The target was a bacterial NIPSNAP family protein: MITCCIQYRIDPLQVAAFEEYATRWAPIIERCGGSLVGYYLPKEGATDFALALIDFESLASYEAYRARLAADPDARQNIADVSAAAAIRAESRSFLRRAN

The starting antibody Fv, with its heavy chain (HC) and light chain (LC) each numbered sequentially, was: VH: QVQLVQSGAEVKKPGASVKVSCKASGYTFTIGGMHWVRQAPGQGLEWMGRIDLEFDVKKYAPRLQDRVTMTRDTSTSTVYMELSSLRSEDTAVYYCARDAGFGFGSGYAMAYWGQGTTVTVSS VL: DVVMTQSPLSLPVTLGQPASISCKSSQSVDEFFGGTNLNWFQQRPGQSPRRLIYKASDRASGVPDRFSGSGSGTDFTLKISRVEAEDVGVYYCMQELDFLPTFGQGTRLEIK

Structure prediction before any mutation:
């Protein structure tokens, strides 16, 4: 079991566009084989930070998931829409193991 | 090892179009995209745009967006850059440049470069 | 657009001596996550660019340890501890905030 951790630097003026992006991911991620822990948006403090956590059995499972994601028309549209809104300024992806 | 092999040199007249190819090899899966960067004689590097290899999402430099088109053929691992309405100032070496791989996200752009394609636009 | 300004634009160096190249961005290019999306490229005469440094300070594979990068925010430096003949070429910094990469104008390193 591993967790894909995605950290985002978002445009604070485009939080609504990012929220739409995050909301649309949930059903897409699940049908492509990811187990979504959650998308987390700014609440207090930093206005430009967001986080996503997605569980996978292994890196091999993640690779298969990415292939399904790339073939999914809703995934393609979601990425195109967030890109057009310029809502994401940067992102960093890490794969973690649980300590507990 | 990642290798990027570009199509050969082109000579074009003003007003024509050019389409340069970039074939990638040396890895089993891809996260990230392919950039195109050009360099006019004696000048620095100019970013033209990026195409996402997995999701076919494109972003072009604002100055070129009306004239540039990037496409991909996943079956041949090849990316194309087409520049239309050519002018003499489009004379340059055109490079493809590939993001570093899986799982590292942003900050790994243009890790691998093609050999370059010389495009000469002359009347 | 984020403007990247390099200095010096021309850098003659005696073989075996250190060299230092500065790159300044028009706005901060830092991430929250302890990284900076600042890259350094080398272009030897007649060759394609190659990546030397990514994330401001990480050496790319196959890059000698005489090359080092440092800096954060808006001010970045590439250092060569001992210049060798093969180091002749043009050096570019690049950032990619908003997924809109921009390059510095280049620094030409020559052996004097």
């Amino acid at each position: 079991m591993i967790t894909c951790c995605i950290q985002y630097r978002i445009d604070p003026l485009q939080v609504a566009a990012f929220e739409e992006y995050a909301t649309r991911w949930a059903p897409i991620i699940e049908r492509c084989g990811g187990s979504l822990v959650g998308y987390y948006l700014p609440k207090e403090g930093a206005t430009d930070f967001a986080l996503a956590l997605i569980d996978f059995e292994s890196l091999a499972s993640y690779e298969a998931y990415r292939a399904r994601l790339a073939a999914d028309p809703d995934a393609r549209q979601n990425i195109a829409d967030v890109s057009a809104a310029a809502a994401i300024r940067a992102e960093s992806r890490s794969f973690l193991r649980r300590a507990n | 090892q990642v290798q990027l092999v570009q199509s050969g040199a082109e000579v074009k007249k003003p007003g024509a179009s050019v389409k340069v190819s970039c074939k990638a090899s040396g890895y089993t899966f891809t996260i990230g995209g392919m950039h195109w960067v050009r360099q006019a004689p004696g000048q620095g590097l100019e970013w033209m745009g990026r195409i996402d290899l997995e999701f076919d999402v494109k972003k072009y430099a604002p100055r070129l967006q009306d004239r540039v088109t990037m496409t991909r053929d996943t079956s041949t691992s090849t990316v194309y850059m087409e520049l239309s309405s050519l002018r003499s100032e489009d004379t340059a070496v055109y490079y493809c440049a590939r993001d570093a791989g899986f799982g590292f996200g942003s900050g790994y752009a243009m890790a691998y470069w093609g050999q370059g394609t010389t495009v000469t636009v002359s009347s | 657009d984020v403007v990247m300004t390099q200095s010096p634009l021309s850098l003659p160096v005696t073989l075996g001596q250190p060299a230092s190249i500065s790159c300044k961005s028009s706005q901060s290019v830092d991430e929250f996550f302890g990284g900076t999306n600042l890259n350094w490229f080398q272009q030897r005469p007649g060759q394609s660019p190659r990546r030397l440094i990514y994330k401001a300070s990480d050496r790319a594979s196959g890059v000698p340890d005489r090359f080092s990068g440092s800096g954060s925010g808006t001010d970045f430096t590439l250092k060569i501890s001992r210049v060798e003949a093969e180091d002749v070429g043009v050096y570019y910094c690049m950032q990619e905030l908003d997924f809109l990469p921009t390059f510095g104008q280049g620094t030409r390193l020559e052996i004097k």

Every structure and outcome here is a prediction, with no measurement behind it.

## Mutant 1

Once HC F104W, LC L97Y and LC D98Y were in place, binding was expected to increase greatly over the starting design. In CDR-L3, both old residues had rested against target R89. The tyrosines each packed against target R9 and hydrogen-bonded to it, which may have outweighed losing the aspartate's salt bridge to R89. HC 104, in CDR-H3, only grazed target R93 with either ring. All three swaps went forward as the incumbent, our best design so far.

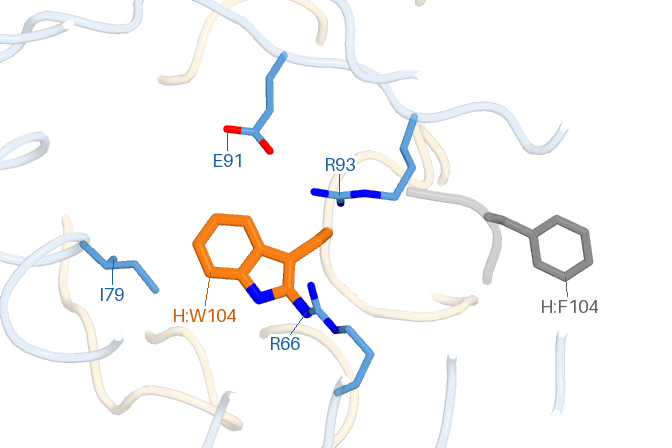
HC F104W near target R66, I79, E91 and R93, with the old binder laid onto the new pose (old side chain gray, new orange, target residues blue). Here and below, any dashes link polar atoms that lie close in one sampled model; the description keeps to bonds found in a majority of the models.

## Mutant 2

Within the incumbent, HC F102W, LC F32E and LC N37F sharply decreased predicted affinity. No reliable pose emerged, so we have only the old contacts to go on. LC F32, in CDR-L1, had lain against target R9, D48 and F49, and glutamate would put a negative charge near that aspartate. That was a plausible cause, though not an isolated one.

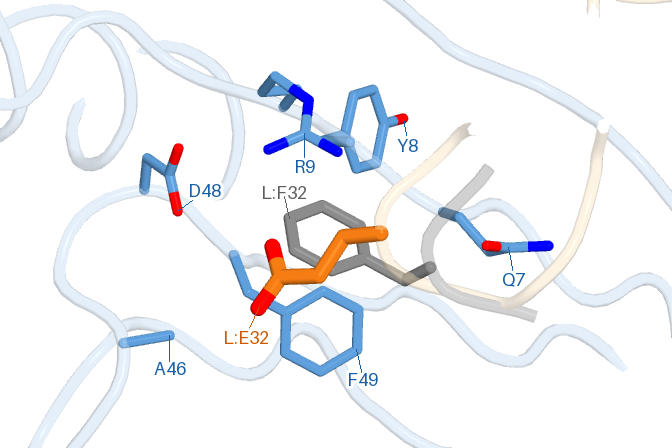
LC F32E laid onto the earlier design's pose, near target Q7, R9, D48 and F49.

## Mutant 3

By the calculations, HC F102W, LC E31N and LC G35Q appeared to boost binding. In CDR-H3, phenylalanine had packed against target Y62, whereas the broader tryptophan also covered E63 and R66 along the same helix. LC N31 kept the hydrogen bond to target S92 and added packing against Q7, while LC Q35 found no lasting partner. Wider coverage probably helped, and this mutant became the incumbent.

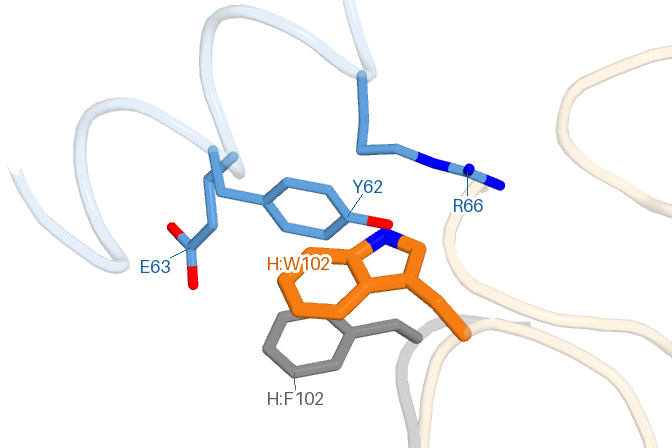
HC F102W beside target Y62, E63 and R66.

## Mutant 4

For this binder, HC A111D with LC N37F helped predicted binding. The CDR-L1 asparagine had merely brushed target S92, and the phenylalanine settled against it, perhaps filling a gap. HC 111, in CDR-H3, made no steady contact before or after, so any contribution it made went unexplained. Elsewhere, LC F99 gained packing against target R89. Both swaps joined the incumbent.

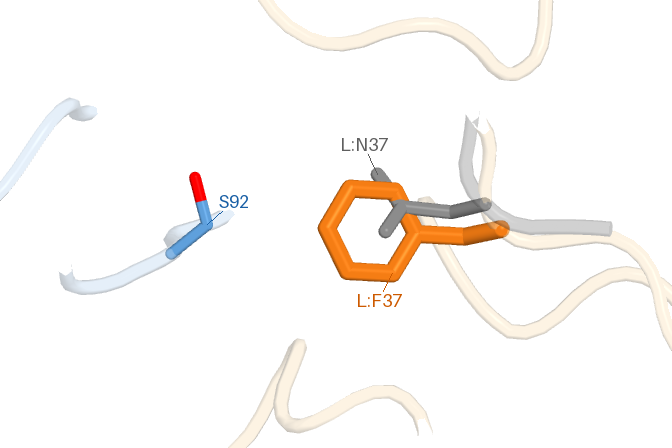
LC N37F beside target S92.

## Mutant 5

Modeling suggested that, with HC F55E, HC W102F and LC F33S, the binder lost affinity. HC F55, in CDR-H2, had covered a hydrophobic patch of target L69, A70 and I79. Glutamate kept only A70 of these, while forming a salt bridge to R66. HC F102 gave up its packing along the helix, and LC S33 traded packing against target C5 and Q7 for hydrogen bonding to Q7. The polar gains apparently did not repay the lost packing, and the incumbent stayed.

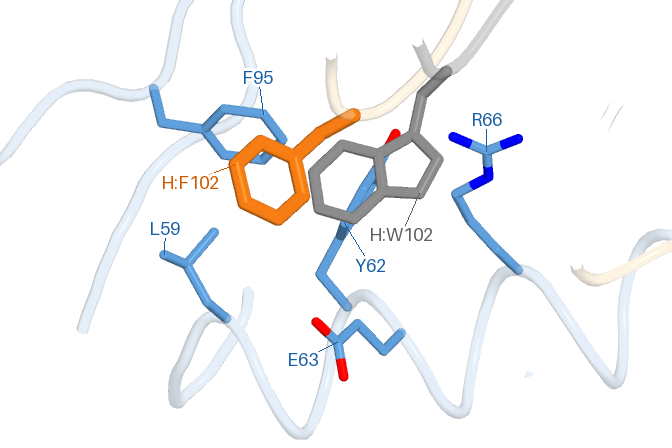
HC W102F among target L59, Y62, E63, R66 and F95.

## Mutant 6

Once HC F55I, LC D30E and LC F32K were introduced, binding was expected to fall far below the incumbent's. The mutant could not be placed with confidence. It lacked both the ring over target L69, A70 and I79 and the ring beside target R9, where lysine might meet repulsion. LC D30 had hardly reached R9.

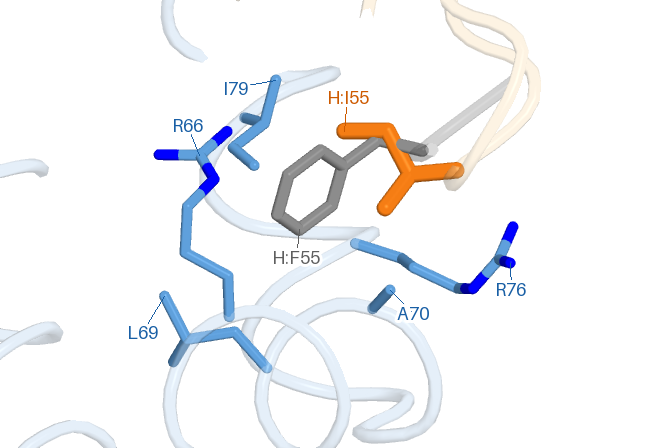
HC F55I laid onto the earlier design's pose, near target L69, A70, R76 and I79.

## Mutant 7

Within the binder, LC N31L and LC F99L greatly decreased computed affinity. LC F99, in CDR-L3, had stretched along target I88 through E91, pairing backbone to backbone with R89. Leucine kept only packing against R89. LC L31, whose side chain cannot hydrogen-bond, left target S92 for R9 and A90. Either loss could have mattered, and neither swap was kept.

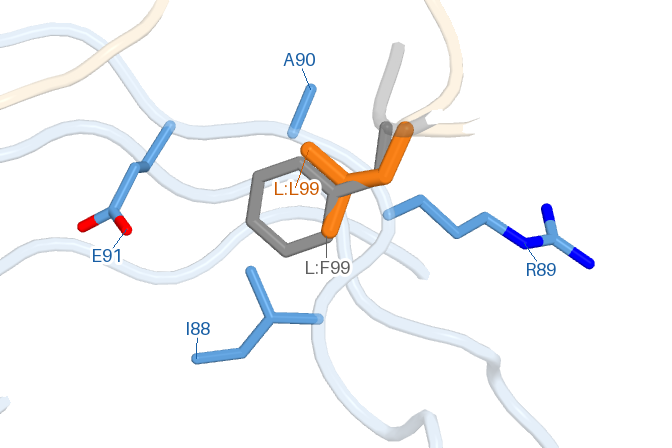
LC F99L along target I88, R89, A90 and E91.

## Mutant 8

In the predictions, HC W104F with LC F32E appeared to compromise binding severely. HC 104 stayed at the fringe of the interface. LC E32 made a salt bridge to target R9, but no longer packed against D48, and LC Y98 lost its hold on R9. A salt bridge seemed a poor substitute for aromatic rings around that arginine.

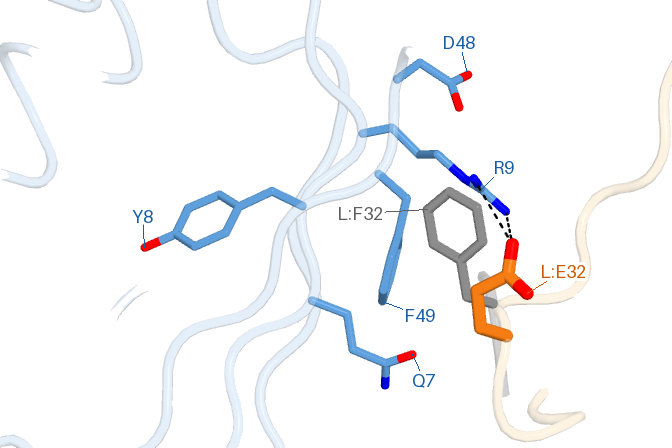
LC F32E with target Q7, Y8, R9, D48 and F49.

## Mutant 9

For this binder, HC W104F, LC F32E and LC L100P strongly hindered predicted binding. This was the previous pair plus a proline in CDR-L3, at a position with no steady target contact. No dependable pose resulted. Proline might have distorted the loop, but the pair had fared badly without it.

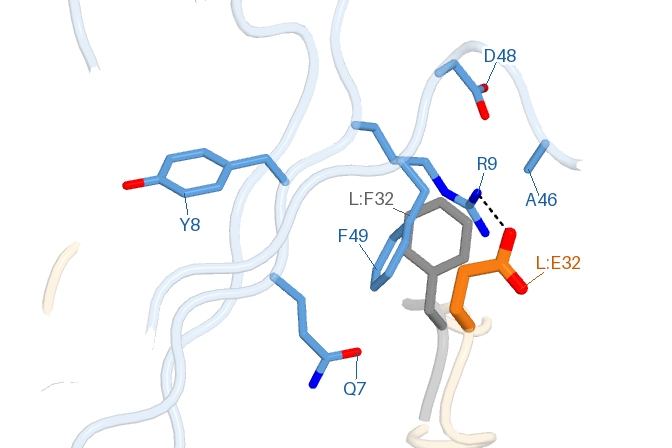
LC F32E near target Q7, R9, A46, D48 and F49.

## Mutant 10

Modeling suggested that HC W102F, LC N31E and LC F99R cost the binder a great deal of affinity. The pose shifted. LC R99 left the target's I88 to E91 stretch for S83 and A86, HC F102 had no lasting contact, and LC E31 lost the bond to target S92. Arginine may have been unwelcome beside target R89, although the swaps could not be separated.

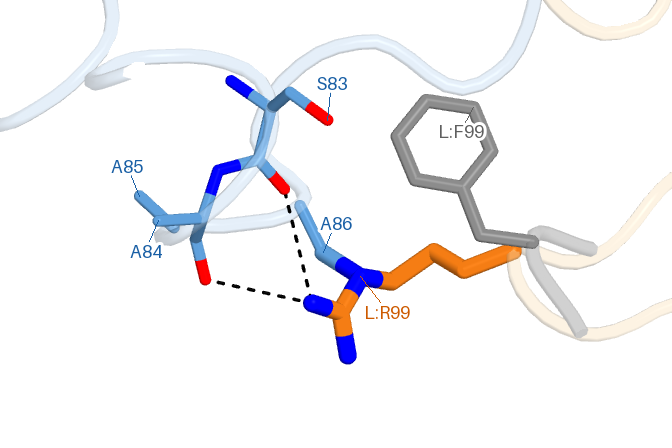
LC F99R near target S83, A84, A85 and A86, with the old binder laid onto the new pose.

## Mutant 11

With LC F32E and LC A60D, binding was expected to drop steeply from the incumbent's. LC 60, in CDR-L2, had no steady target contact either way, which pointed toward the glutamate. Again it formed a salt bridge with target R9, and again LC Y98 lost its hydrogen bond there, as though the two competed for the arginine.

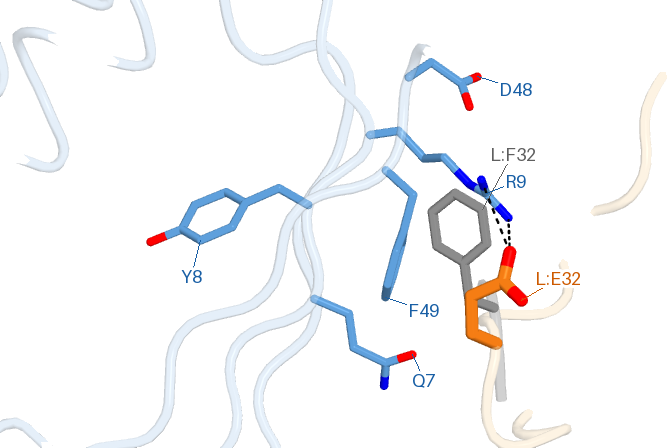
LC F32E beside target Q7, R9, D48 and F49.

## Mutant 12

Within the binder, HC W104F and LC P101I left predicted affinity about where it was. Both rings at HC 104 only skimmed the target, and LC 101, in CDR-L3, made no regular contact. The incumbent stayed, but we learned two things. HC W104F looked tolerable, further implicating LC F32E in mutant 8. And LC Y98 lost its hydrogen bond to target R9 here too, so that loss alone could hardly explain the glutamate's cost.

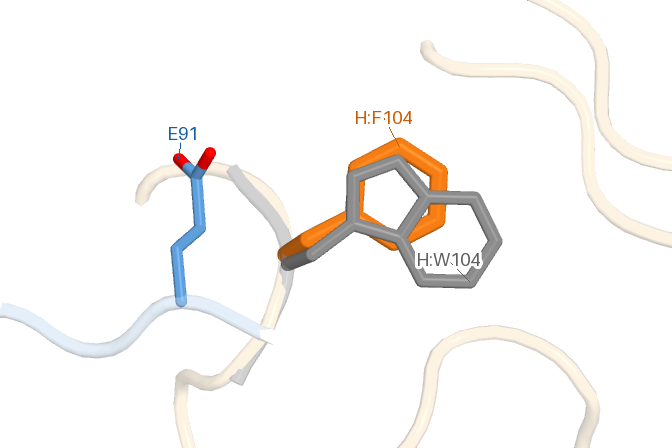
HC W104F beside target E91.

## Mutant 13

As computed, HC W102Q, LC N31Y and LC F32L appeared to weaken binding greatly. There was no trustworthy pose to explain why. The swaps removed the rings that had lain against target Y62 and F49, and put a bulky one where a small amide had bonded to target S92. Any of these might have contributed.

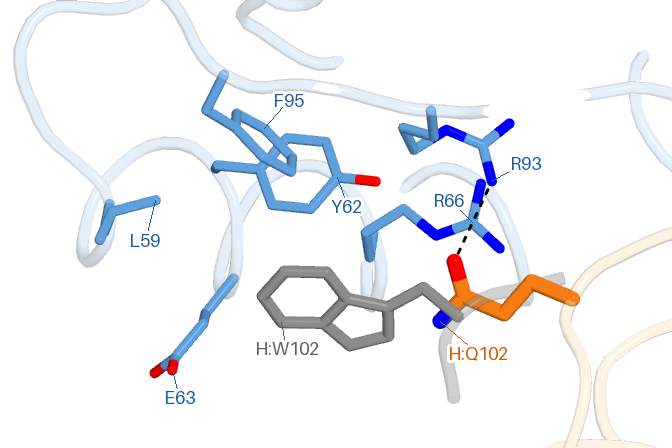
HC W102Q near target Y62, E63, R66 and F95.

## Mutant 14

For this binder, LC F32E with LC L100P badly hindered modeled binding. The proline made no steady contact, and the glutamate once more paired with target R9 while losing the packing against D48. LC F33 and LC Q35 both picked up target S94, but HC W102 slipped off target E63 and LC F99 off target I88. The new contacts apparently fell well short of compensating.

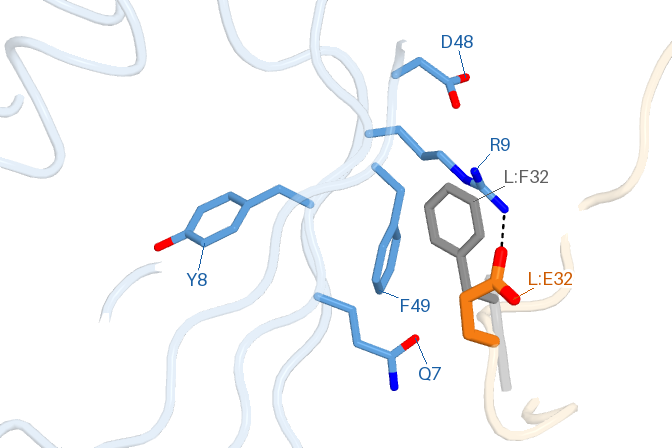
LC F32E among target Q7, Y8, R9, D48 and F49.

## Mutant 15

Modeling suggested that, upon HC K58E, HC G103F and LC Y98N, the binder lost much of its affinity. The new CDR-H3 ring did reach target I79 and R93, while HC 58 remained without a partner. However, LC N98 gave up the tyrosine's grip on target R9 and R89, and neighboring LC F99 lost its backbone bond to R89. A loosened CDR-L3 was one likely cause, though replacing a flexible glycine could also have hurt.

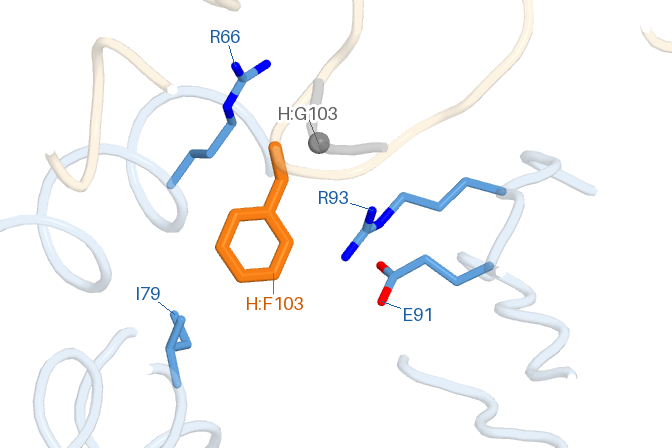
HC G103F near target R66, I79, E91 and R93.

## Mutant 16

Once HC W102R, LC F32W and LC F99E were made, binding was expected to stay roughly level with the incumbent's. HC R102 lost steady contact, and LC E99 kept only the backbone bond to target R89. Meanwhile LC W32 retained the phenylalanine's contacts, added packing against target Q7 and A46, and hydrogen-bonded to the backbone of Y8. The larger ring may have offset the losses, but it was never tested alone. The incumbent stayed.

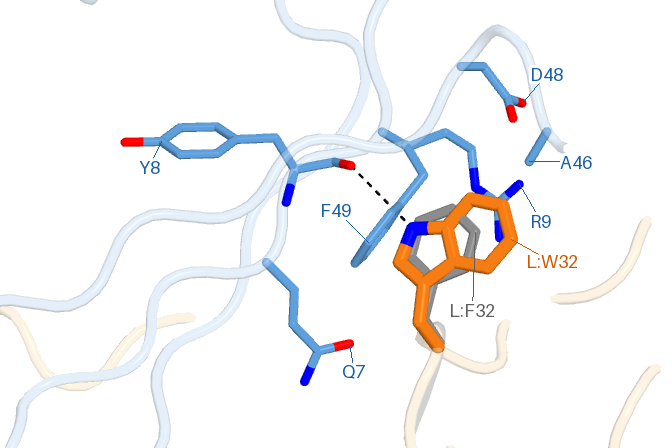
LC F32W among target Q7, Y8, R9, A46, D48 and F49.

## Mutant 17

By the calculations, LC N31E with LC Q35F appeared to compromise binding heavily. No convincing pose was found. LC N31 had engaged target Q7 and S92, while LC Q35 had lightly touched Q7 and S94. Glutamate at LC 31 had bonded to S92 in mutant 1, so the old contacts did not readily explain so large a fall.

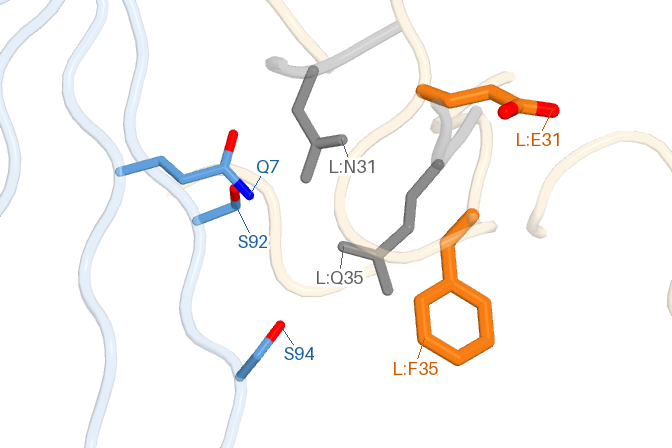
LC N31E and LC Q35F laid onto the earlier design's pose, near target Q7, S92 and S94.

## The final design and what the predictions favored

The best design was mutant 4, predicted to bind far better than the start, with a moderately confident interface. It carried HC F102W, F104W and A111D, together with LC E31N, G35Q, N37F, L97Y and D98Y.

Its sequence was: VH: QVQLVQSGAEVKKPGASVKVSCKASGYTFTIGGMHWVRQAPGQGLEWMGRIDLEFDVKKYAPRLQDRVTMTRDTSTSTVYMELSSLRSEDTAVYYCARDAGWGWGSGYAMDYWGQGTTVTVSS VL: DVVMTQSPLSLPVTLGQPASISCKSSQSVDNFFGQTFLNWFQQRPGQSPRRLIYKASDRASGVPDRFSGSGSGTDFTLKISRVEAEDVGVYYCMQEYYFLPTFGQGTRLEIK

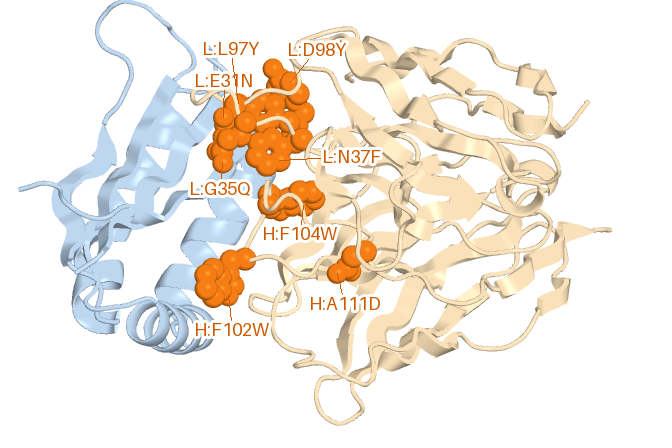
The final complex, target pale blue and binder pale orange, with side chains that differ from the start as orange spheres.

So what did this target want? The predictions favored aromatic packing on both its helices and its strands, although swaps always came in groups, so each assignment is an inference. On the helices, they favored HC F55 over target L69, A70 and I79, and HC W102 across target Y62, E63 and R66, with HC E54 supplying a salt bridge to R66.

On the strands, they favored tyrosines at LC 97 and 98 around target R9, phenylalanine at LC 99 along target I88 to E91, and LC F33 against target C5 and Q7. Near target S92, they favored a small polar residue at LC 31 and a ring at LC 37.

The most consistent preference was for an aromatic at LC 32, either phenylalanine or possibly tryptophan. Every mutant with glutamate, lysine or leucine there was predicted to bind far worse. The trade to avoid was giving up a well-packed ring for a charge, even when that charge found a salt bridge.